A tryptophan on a loop, just past a short strand, marked the site where a 67-residue minibinder was modelled against an M15 family metallopeptidase from an Armatimonadota bacterium. Every structure and binding outcome described here was computed, and none came from an experiment.

Target sequence: MSASKAGLDPEFVKKLNRFEEALAKQDIKVVMTCGYRSLEEQNKLYAKGRTAPGSIVTNARGGYSWHNWGLAADYAFIINGKVTWNGPWDIFGKVAASCGLEWGGGWKKFKDRPHVQWTKGQTLAQMRAAKRARQ

Starting binder sequence: QEIELEDFERAAELFERFKEQMTRYEARNRVELTMYELYQRFRRFLRQKMPHLSDEEIDFLISLLFH

Folding the sequences together gives this model.
């Protein structure tokens, strides 16, 4: 049982489980490295390289990342018992698509090969608007 | 760069505990730690808890968890 799936949308988790199983059938093993990210955590990441020291790691403030809504996850490969980003990303992306997931490695700008997400045809602006209406 | 799966799994567990500890520290001391301060504290925390790892392995773990 993976603790890294805490905070994720339950239907998204079902898609992720199918995705991981489909990869395993092709002898590709993965581990989730990031899933849900709180608004506070997202804002700290955004400040890096801007108002805080270090390199810029994200262009998204809190609420501007699908991770903040429990609808995104990042992965790495497990190869010979080791975790690595050096692996078969083209197959990773094809399998993600077959499971109804959007793959960040296929984006035209700001490619993010470890990243998969499920937007349900919505935008982040719509997600933020819906949250405000419930408050 | 690569890291043993067992070490990644341990680091991920430690990361969750670290985040909880830092939230309590910030509340108790009425401060907001910068990412640099969090990075430095987590790096020290990992070195203490996983002394068998090299600096490069520690830094890779941080890149995976902070991605």
């Amino acid at each position: 049982m993976s603790a890294s799936k805490a905070g994720l949308d339950p239907e998204f988790v079902k898609k992720l489980n199918r995705f991981e199983e489909a990869l395993a059938k092709q002898d590709i093993k993965v581990v989730m490295t990031c899933g849900y990210r709180s608004l506070e955590e997202q804002n700290k990441l955004y400040a890096k390289g801007r108002t805080a020291p270090g390199s810029i790691v994200t262009n998204a403030r809190g609420g501007y990342s699908w991770h903040n809504w429990g609808l995104a996850a990042d992965y790495a490969f497990i190869i010979n018992g080791k975790v690595t980003w050096n692996g078969p990303w083209d197959i990773f992306g094809k399998v993600a698509a077959s499971c109804g997931l959007e793959w960040g490695g296929g984006w035209k700008k700001f490619k993010d090969r470890p990243h998969v997400q499920w937007t349900k045809g919505q935008t982040l602006a719509q997600m933020r608007a819906a949250k405000r209406a419930r408050q | 760069q690569e890291i043993e799966l067992e070490d990644f799994e341990r680091a991920a567990e430690l990361f969750e505990r670290f985040k909880e500890q830092m939230t309590r520290y910030e509340a108790r001391n009425r401060v907001e730690l910068t990412m640099y301060e969090l990075y430095q504290r987590f790096r020290r925390f990992l070195r203490q808890k996983m002394p068998h790892l090299s600096d490069e392995e520690i830094d890779f773990l941080i890149s995976l968890l902070f991605h």

That tryptophan, the target's W85, lay against F60, S63 and L64 of the binder's third helix and its terminal H67. The binder's first residues ran alongside the target's strand at K82 to T84, while its second helix faced the target's K44, L45, K48 and P53. Each mutant was made from the best design at that point, called the parent, and compared with it. All substitutions were in the binder.

The first mutant carried I3N. The isoleucine had rested on the target's V83, and the two residues shared a backbone hydrogen bond. Against the parent, the mutant lost heavily on predicted affinity, and it could not be placed reliably on the target. Asparagine can make the same backbone bond, so the loss probably came from the side chain, which is polar and less inclined than branched isoleucine to keep the chain extended.

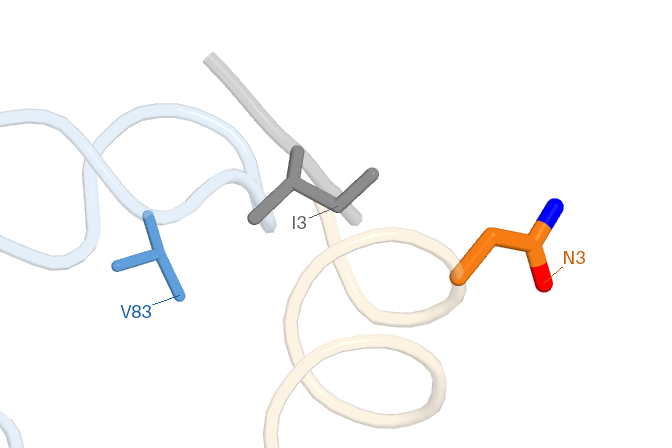
I3N laid onto the parent's pose beside the target's V83, with the old side chain in gray, the new one in orange and the target in blue. Throughout, dashed lines are the polar contacts of just the one model drawn; the text goes by what most predictions agree on, which may be fewer bonds.

L5S altered a leucine in the first helix that had nestled against the target's I78 and V83 and hydrogen-bonded, backbone to backbone, with its G81. The substitution was predicted to be severely detrimental to binding. No dependable pose emerged. A small, polar serine would presumably leave those two aliphatic side chains uncovered, giving up the benefit of shielding them from water.

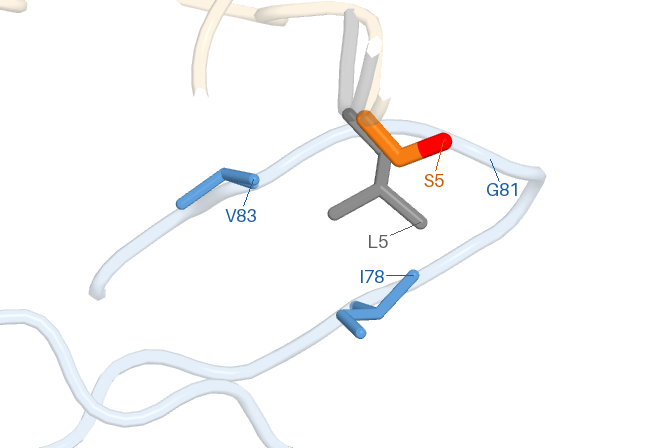
L5S laid onto the parent's pose, with the target's I78, G81 and V83.

L65Y put an aromatic ring in the third helix, where the leucine had only grazed the target's T33. The modelled complex suggested essentially no change in binding, and the parent was kept. The tyrosine brushed the target's M1 and T33. Elsewhere, the binder's F15 settled on the target's M1, its E32 approached the like-charged target E40, and its I3 slipped off the target's V83. Position 65 seemed peripheral enough to accommodate the larger group.

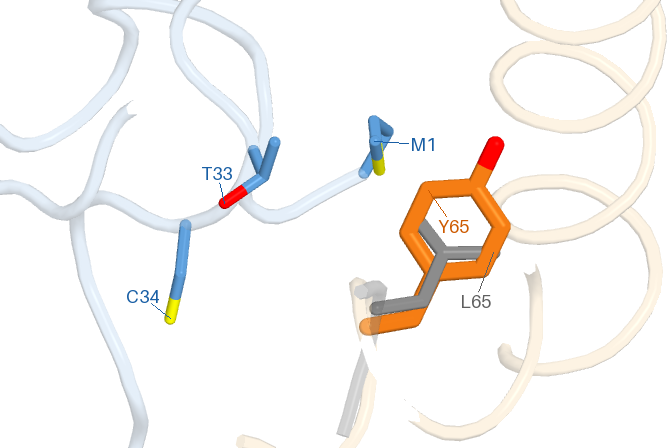
L65Y with the target's M1, T33 and C34.

F8R replaced a first-helix phenylalanine that had lain across the target's strand residues V31, T33 and V83. In the prediction this was a major setback for binding, leaving no trustworthy arrangement of the two proteins. That largely nonpolar surface probably offered arginine little in return for stripping water from its charge.

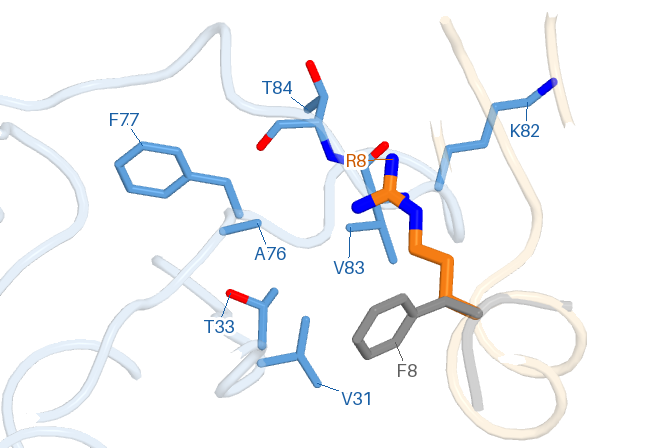
F8R laid onto the parent's pose, with the target's V31, T33, A76, F77 and K82 to T84.

The next mutant combined E2R, I3L and L33R. The binder's E2 had formed a salt bridge with the target's K82, I3 had paired with the target's V83, and L33 had skimmed the target's K44. Carrying all three substitutions, the binder was expected to attach far less firmly, and its position became uncertain. Placing an arginine opposite a lysine was a plausible cause, although its effect could not be separated from the other two.

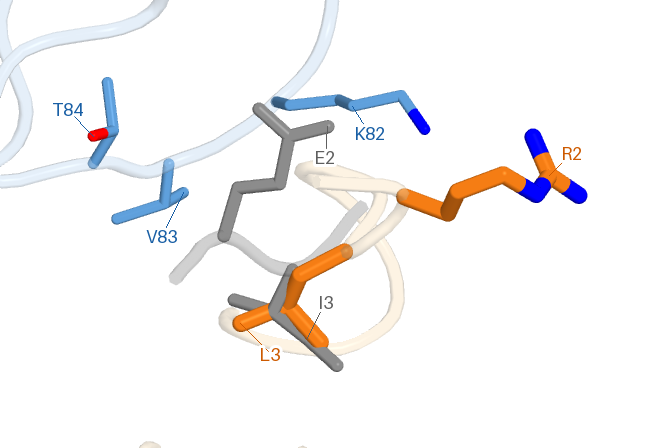
E2R and I3L laid onto the parent's pose, with the target's K82, V83 and T84.

Y36F, L38K and L64A came together. In the second helix, Y36 had touched the target's P53 and L38 the target's K44, while L64 had sat among the target's T33, V83 and W85. This mutant fell far behind the parent in predicted affinity and had no reliable pose. Alanine may have left a hollow in the nonpolar contact, and the new lysine may have been repelled by the target's K44, but neither was tested alone.

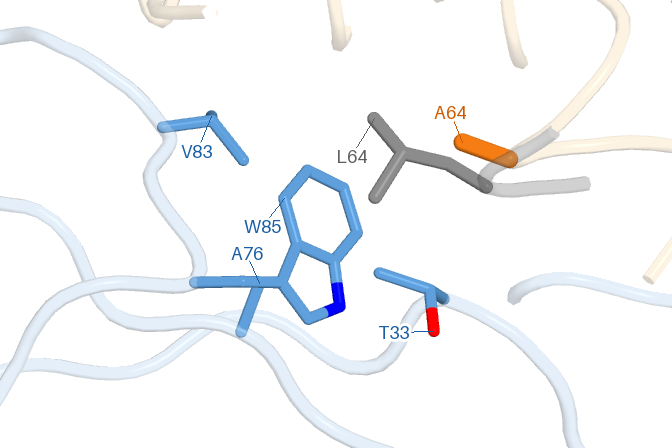
L64A with the target's T33, A76, V83 and W85.

Another mutant joined I3Y, F60I and L64M. The binder's I3 had contacted the target's V83, F60 the target's W85, and L64 both of these as well as T33. The set was predicted to be strongly detrimental, and no convincing complex was obtained. All three replacements kept considerable nonpolar character, which suggested that shape also mattered at one or more of these positions.

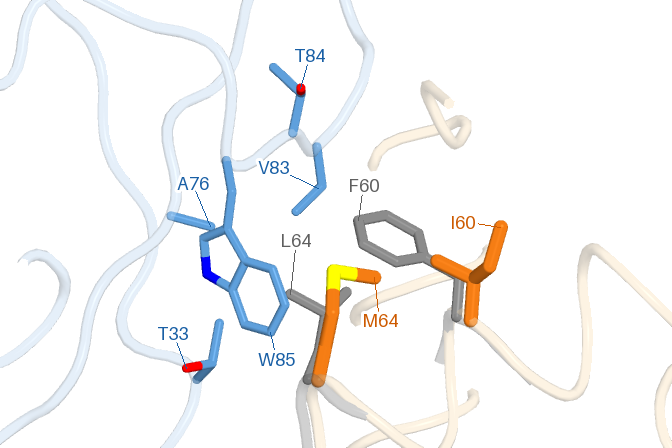
L64M and F60I laid onto the parent's pose, with the target's T33, A76, V83, T84 and W85.

E26N removed a charge from the first helix. The glutamate had formed a salt bridge with the target's K44 while lying close to the target's E40. The modelled complex suggested that the substitution tightened binding, and this mutant became the parent. The asparagine made no lasting contact with the target, so the gain most likely came from relief of repulsion. A solvent-exposed salt bridge can be worth less than the cost of a neighbouring like charge.

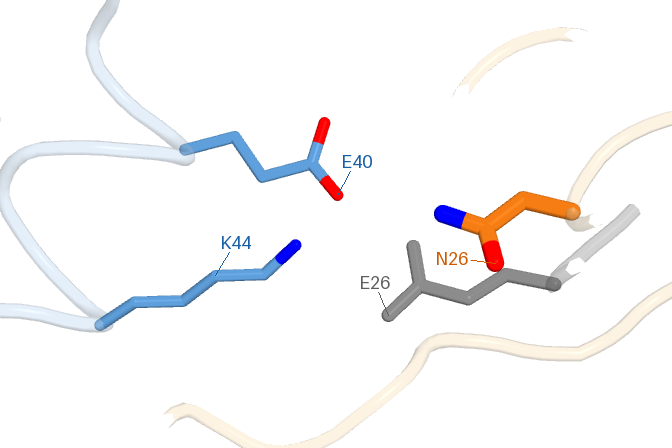
E26N with the target's E40 and K44.

On that background came E2S, L5V and E32D. The binder's E2 had paired with the target's K82, and L5 had covered the target's I78 and V83. Its loop residue E32 had bridged to the target's K44 while pressing against E40 of the same target helix. Together the substitutions were a large predicted setback. The serine still touched K82 but had no salt bridge, the valine retained the leucine's partners and added packing on the target's G81, and the aspartate kept both charged neighbours. The missing ion pair was the clearest suspect, though the shorter side chains at 5 and 32 may also have fitted less well.

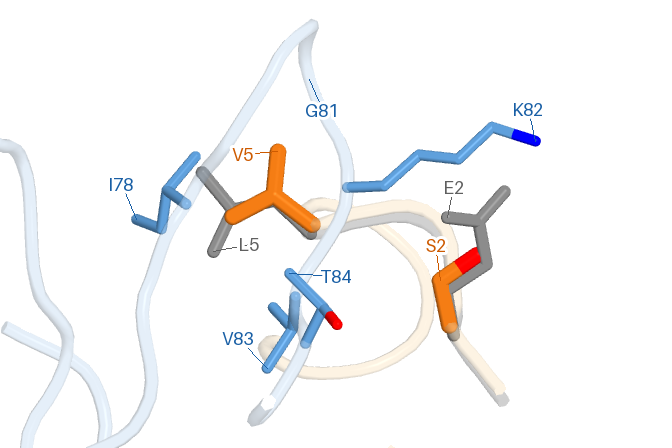
L5V and E2S with the target's I78 and G81 to T84.

E2T, E32N and F66M changed the same two salt-bridging glutamates, along with a third-helix phenylalanine that had leaned on the target's L45. With these, the binder was expected to hold less firmly than the parent. The threonine touched the target's K82 without pairing charges, the asparagine had no persistent partner, and the methionine scarcely reached L45. The binder's Q1 also lost its backbone hydrogen bond to the target's T84. A new salt bridge from the binder's K19 to the target's E41 apparently did not make up for these losses.

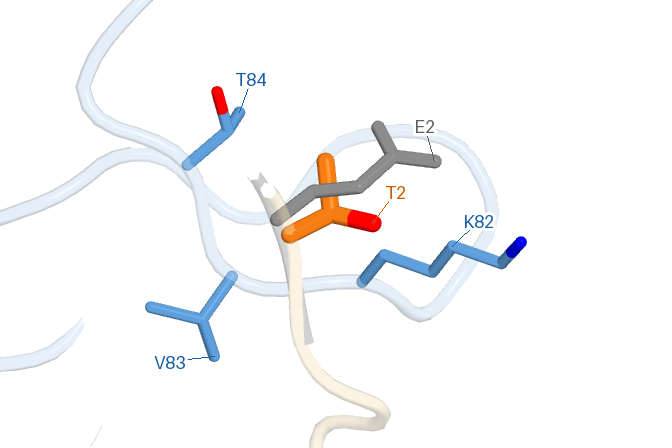
E2T with the target's K82, V83 and T84.

Y36W enlarged the second-helix ring that had rested on the target's P53. The mutant roughly tied with the parent on predicted affinity and was not carried forward. Tryptophan lay on the same proline. Aromatic faces generally suit proline rings, but the extra surface found no additional partner here.

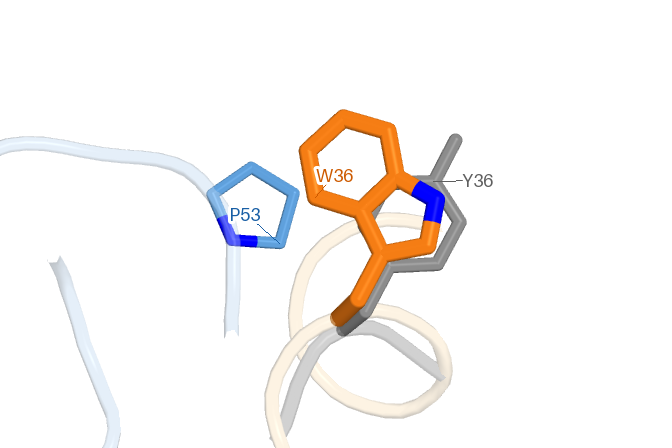
Y36W with the target's P53.

L64D placed a carboxylate where leucine had fitted against the target's T33, V83 and W85, with a hydrogen bond from its backbone to T33. The substitution was predicted to be highly detrimental, and the binder no longer had a well-defined pose. Burying a charge among mostly nonpolar groups was the likely penalty. Unlike the earlier mutants containing L64A and L64M, this one tied the loss to position 64 alone.

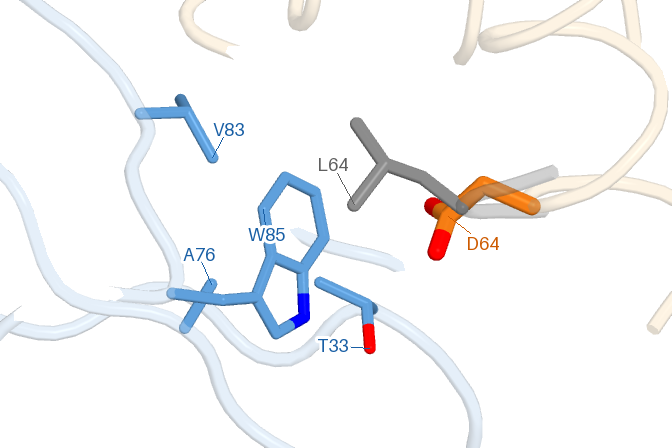
L64D with the target's T33, A76, V83 and W85.

E4Y, E16A and S63W were introduced together. The binder's E4 had lain along the target's K82 and S63 against the target's W85, whereas E16 had no regular contact. The model suggested that the combination loosened binding. Both new rings kept the partners of the residues they replaced, and the alanine stayed clear of the target, but the backbone of the binder's L64 lost its hydrogen bond to the target's T33. A bulky tryptophan next door might have nudged the helix, although no mutant isolated that effect.

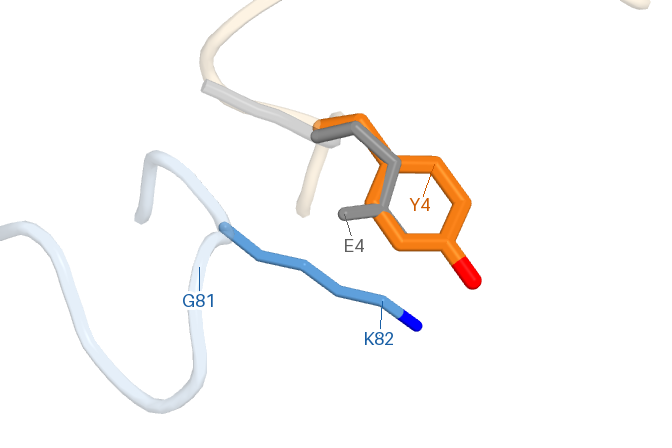
E4Y with the target's G81 and K82.

Y36N exchanged the ring lying on the target's P53 for a small amide. This was a roughly neutral change for predicted binding, and the parent remained in place. The asparagine made no sustained contact with the target. Since neither enlarging nor removing the ring mattered much, its contact with the proline probably contributed little.

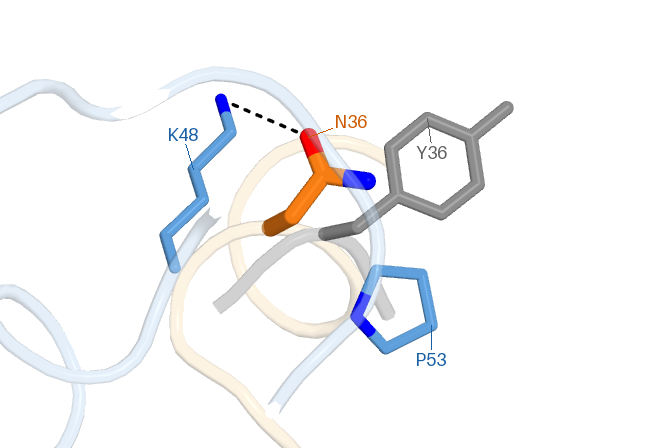
Y36N with the target's K48 and P53.

Y39Q, a turn further along the second helix, replaced a tyrosine that had no consistent contact with the target. Carrying it, the binder was expected to attach much more firmly, and the mutant became the new parent. The glutamine formed a hydrogen bond with the target's K48, an interaction well suited to an amide oxygen on a flexible arm. The binder's T34 also met the target's A52 and its F60 reached the target's T84, while its I3 and L64 ceased to pack against the target's V83. The gain may therefore have reflected both the new bond and a small reseating of the binder.

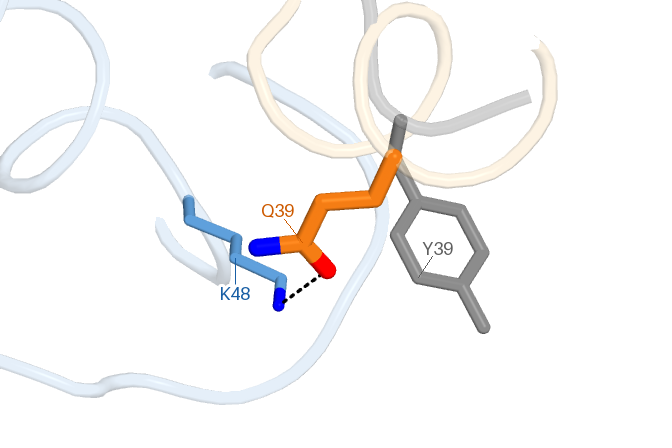
Y39Q with the target's K48.

I3V, E9L and H67Y followed. In the parent, I3 retained only its backbone bond to the target's V83, and E9 had no steady partner. H67 had hydrogen-bonded to the target's D74 and D112, touched its W85 and P114, and bonded through the backbone to its R37. The mutant won on predicted affinity and became the parent, with all three substitutions kept. The tyrosine preserved the bond to R37 but otherwise changed partners, lying against the target's L45 and V57 and hydrogen-bonding to its K48. The valine kept the backbone pairing, the leucine stayed out of contact, and the binder's L64 regained the target's V83. The tyrosine's new setting was the most visible explanation, but the credit could not be assigned to it alone.

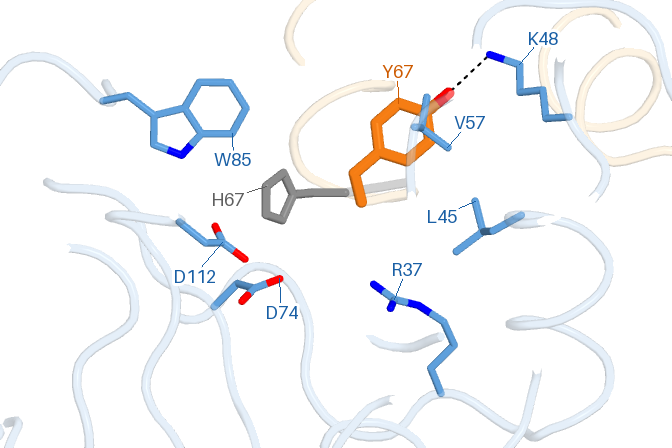
H67Y with the target's R37, L45, K48, V57, D74, W85 and D112.

R44N changed an arginine in the binder's second helix that had not engaged the target in any lasting way. The substitution was predicted to be about neutral for binding and was not retained. The asparagine found no partner either, as might be expected of a position outside the interface.

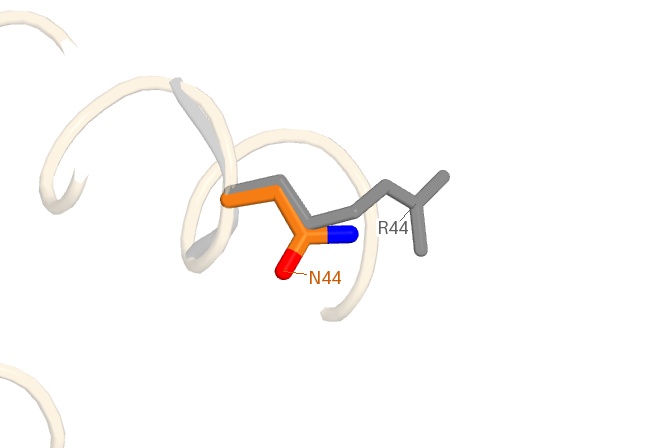
R44N, with no target residue near enough to be drawn.

The best design of the series thus carried I3V, E9L, E26N, Y39Q and H67Y. It was predicted to bind far better than the starting design, and its interface was modelled with confidence.

Final binder sequence: QEVELEDFLRAAELFERFKEQMTRYNARNRVELTMYELQQRFRRFLRQKMPHLSDEEIDFLISLLFY

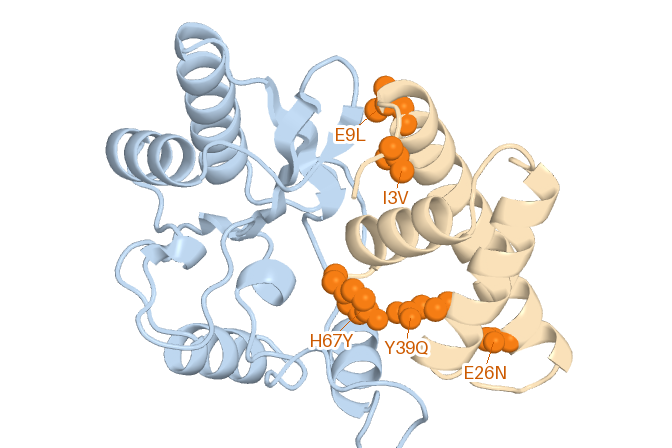
The whole final complex, with the target in pale blue, the binder in pale orange and the side chains that differ from the start as orange spheres.

The predictions favoured a binder that covered the target's V31, T33, I78, V83 and W85 with well-fitted nonpolar side chains. The binder's L5, F8 and L64 had the strongest support, with F60 alongside them though never varied alone. At position 3, a branched isoleucine or valine suited the backbone pairing with the target's strand. Glutamate appeared preferable at position 2, opposite the target's K82, although every mutant lacking it carried other substitutions too.

Around the target's charged helix, the predictions favoured neutral polar groups: asparagine in place of the acid at binder position 26, near the target's E40, and glutamine at 39 to meet the target's K48, possibly aided by tyrosine at 67. Binder positions 36, 44 and 65 tolerated the replacements tried. The changes most clearly to avoid were small polar residues at 3 or 5 and a buried charge at 8 or 64.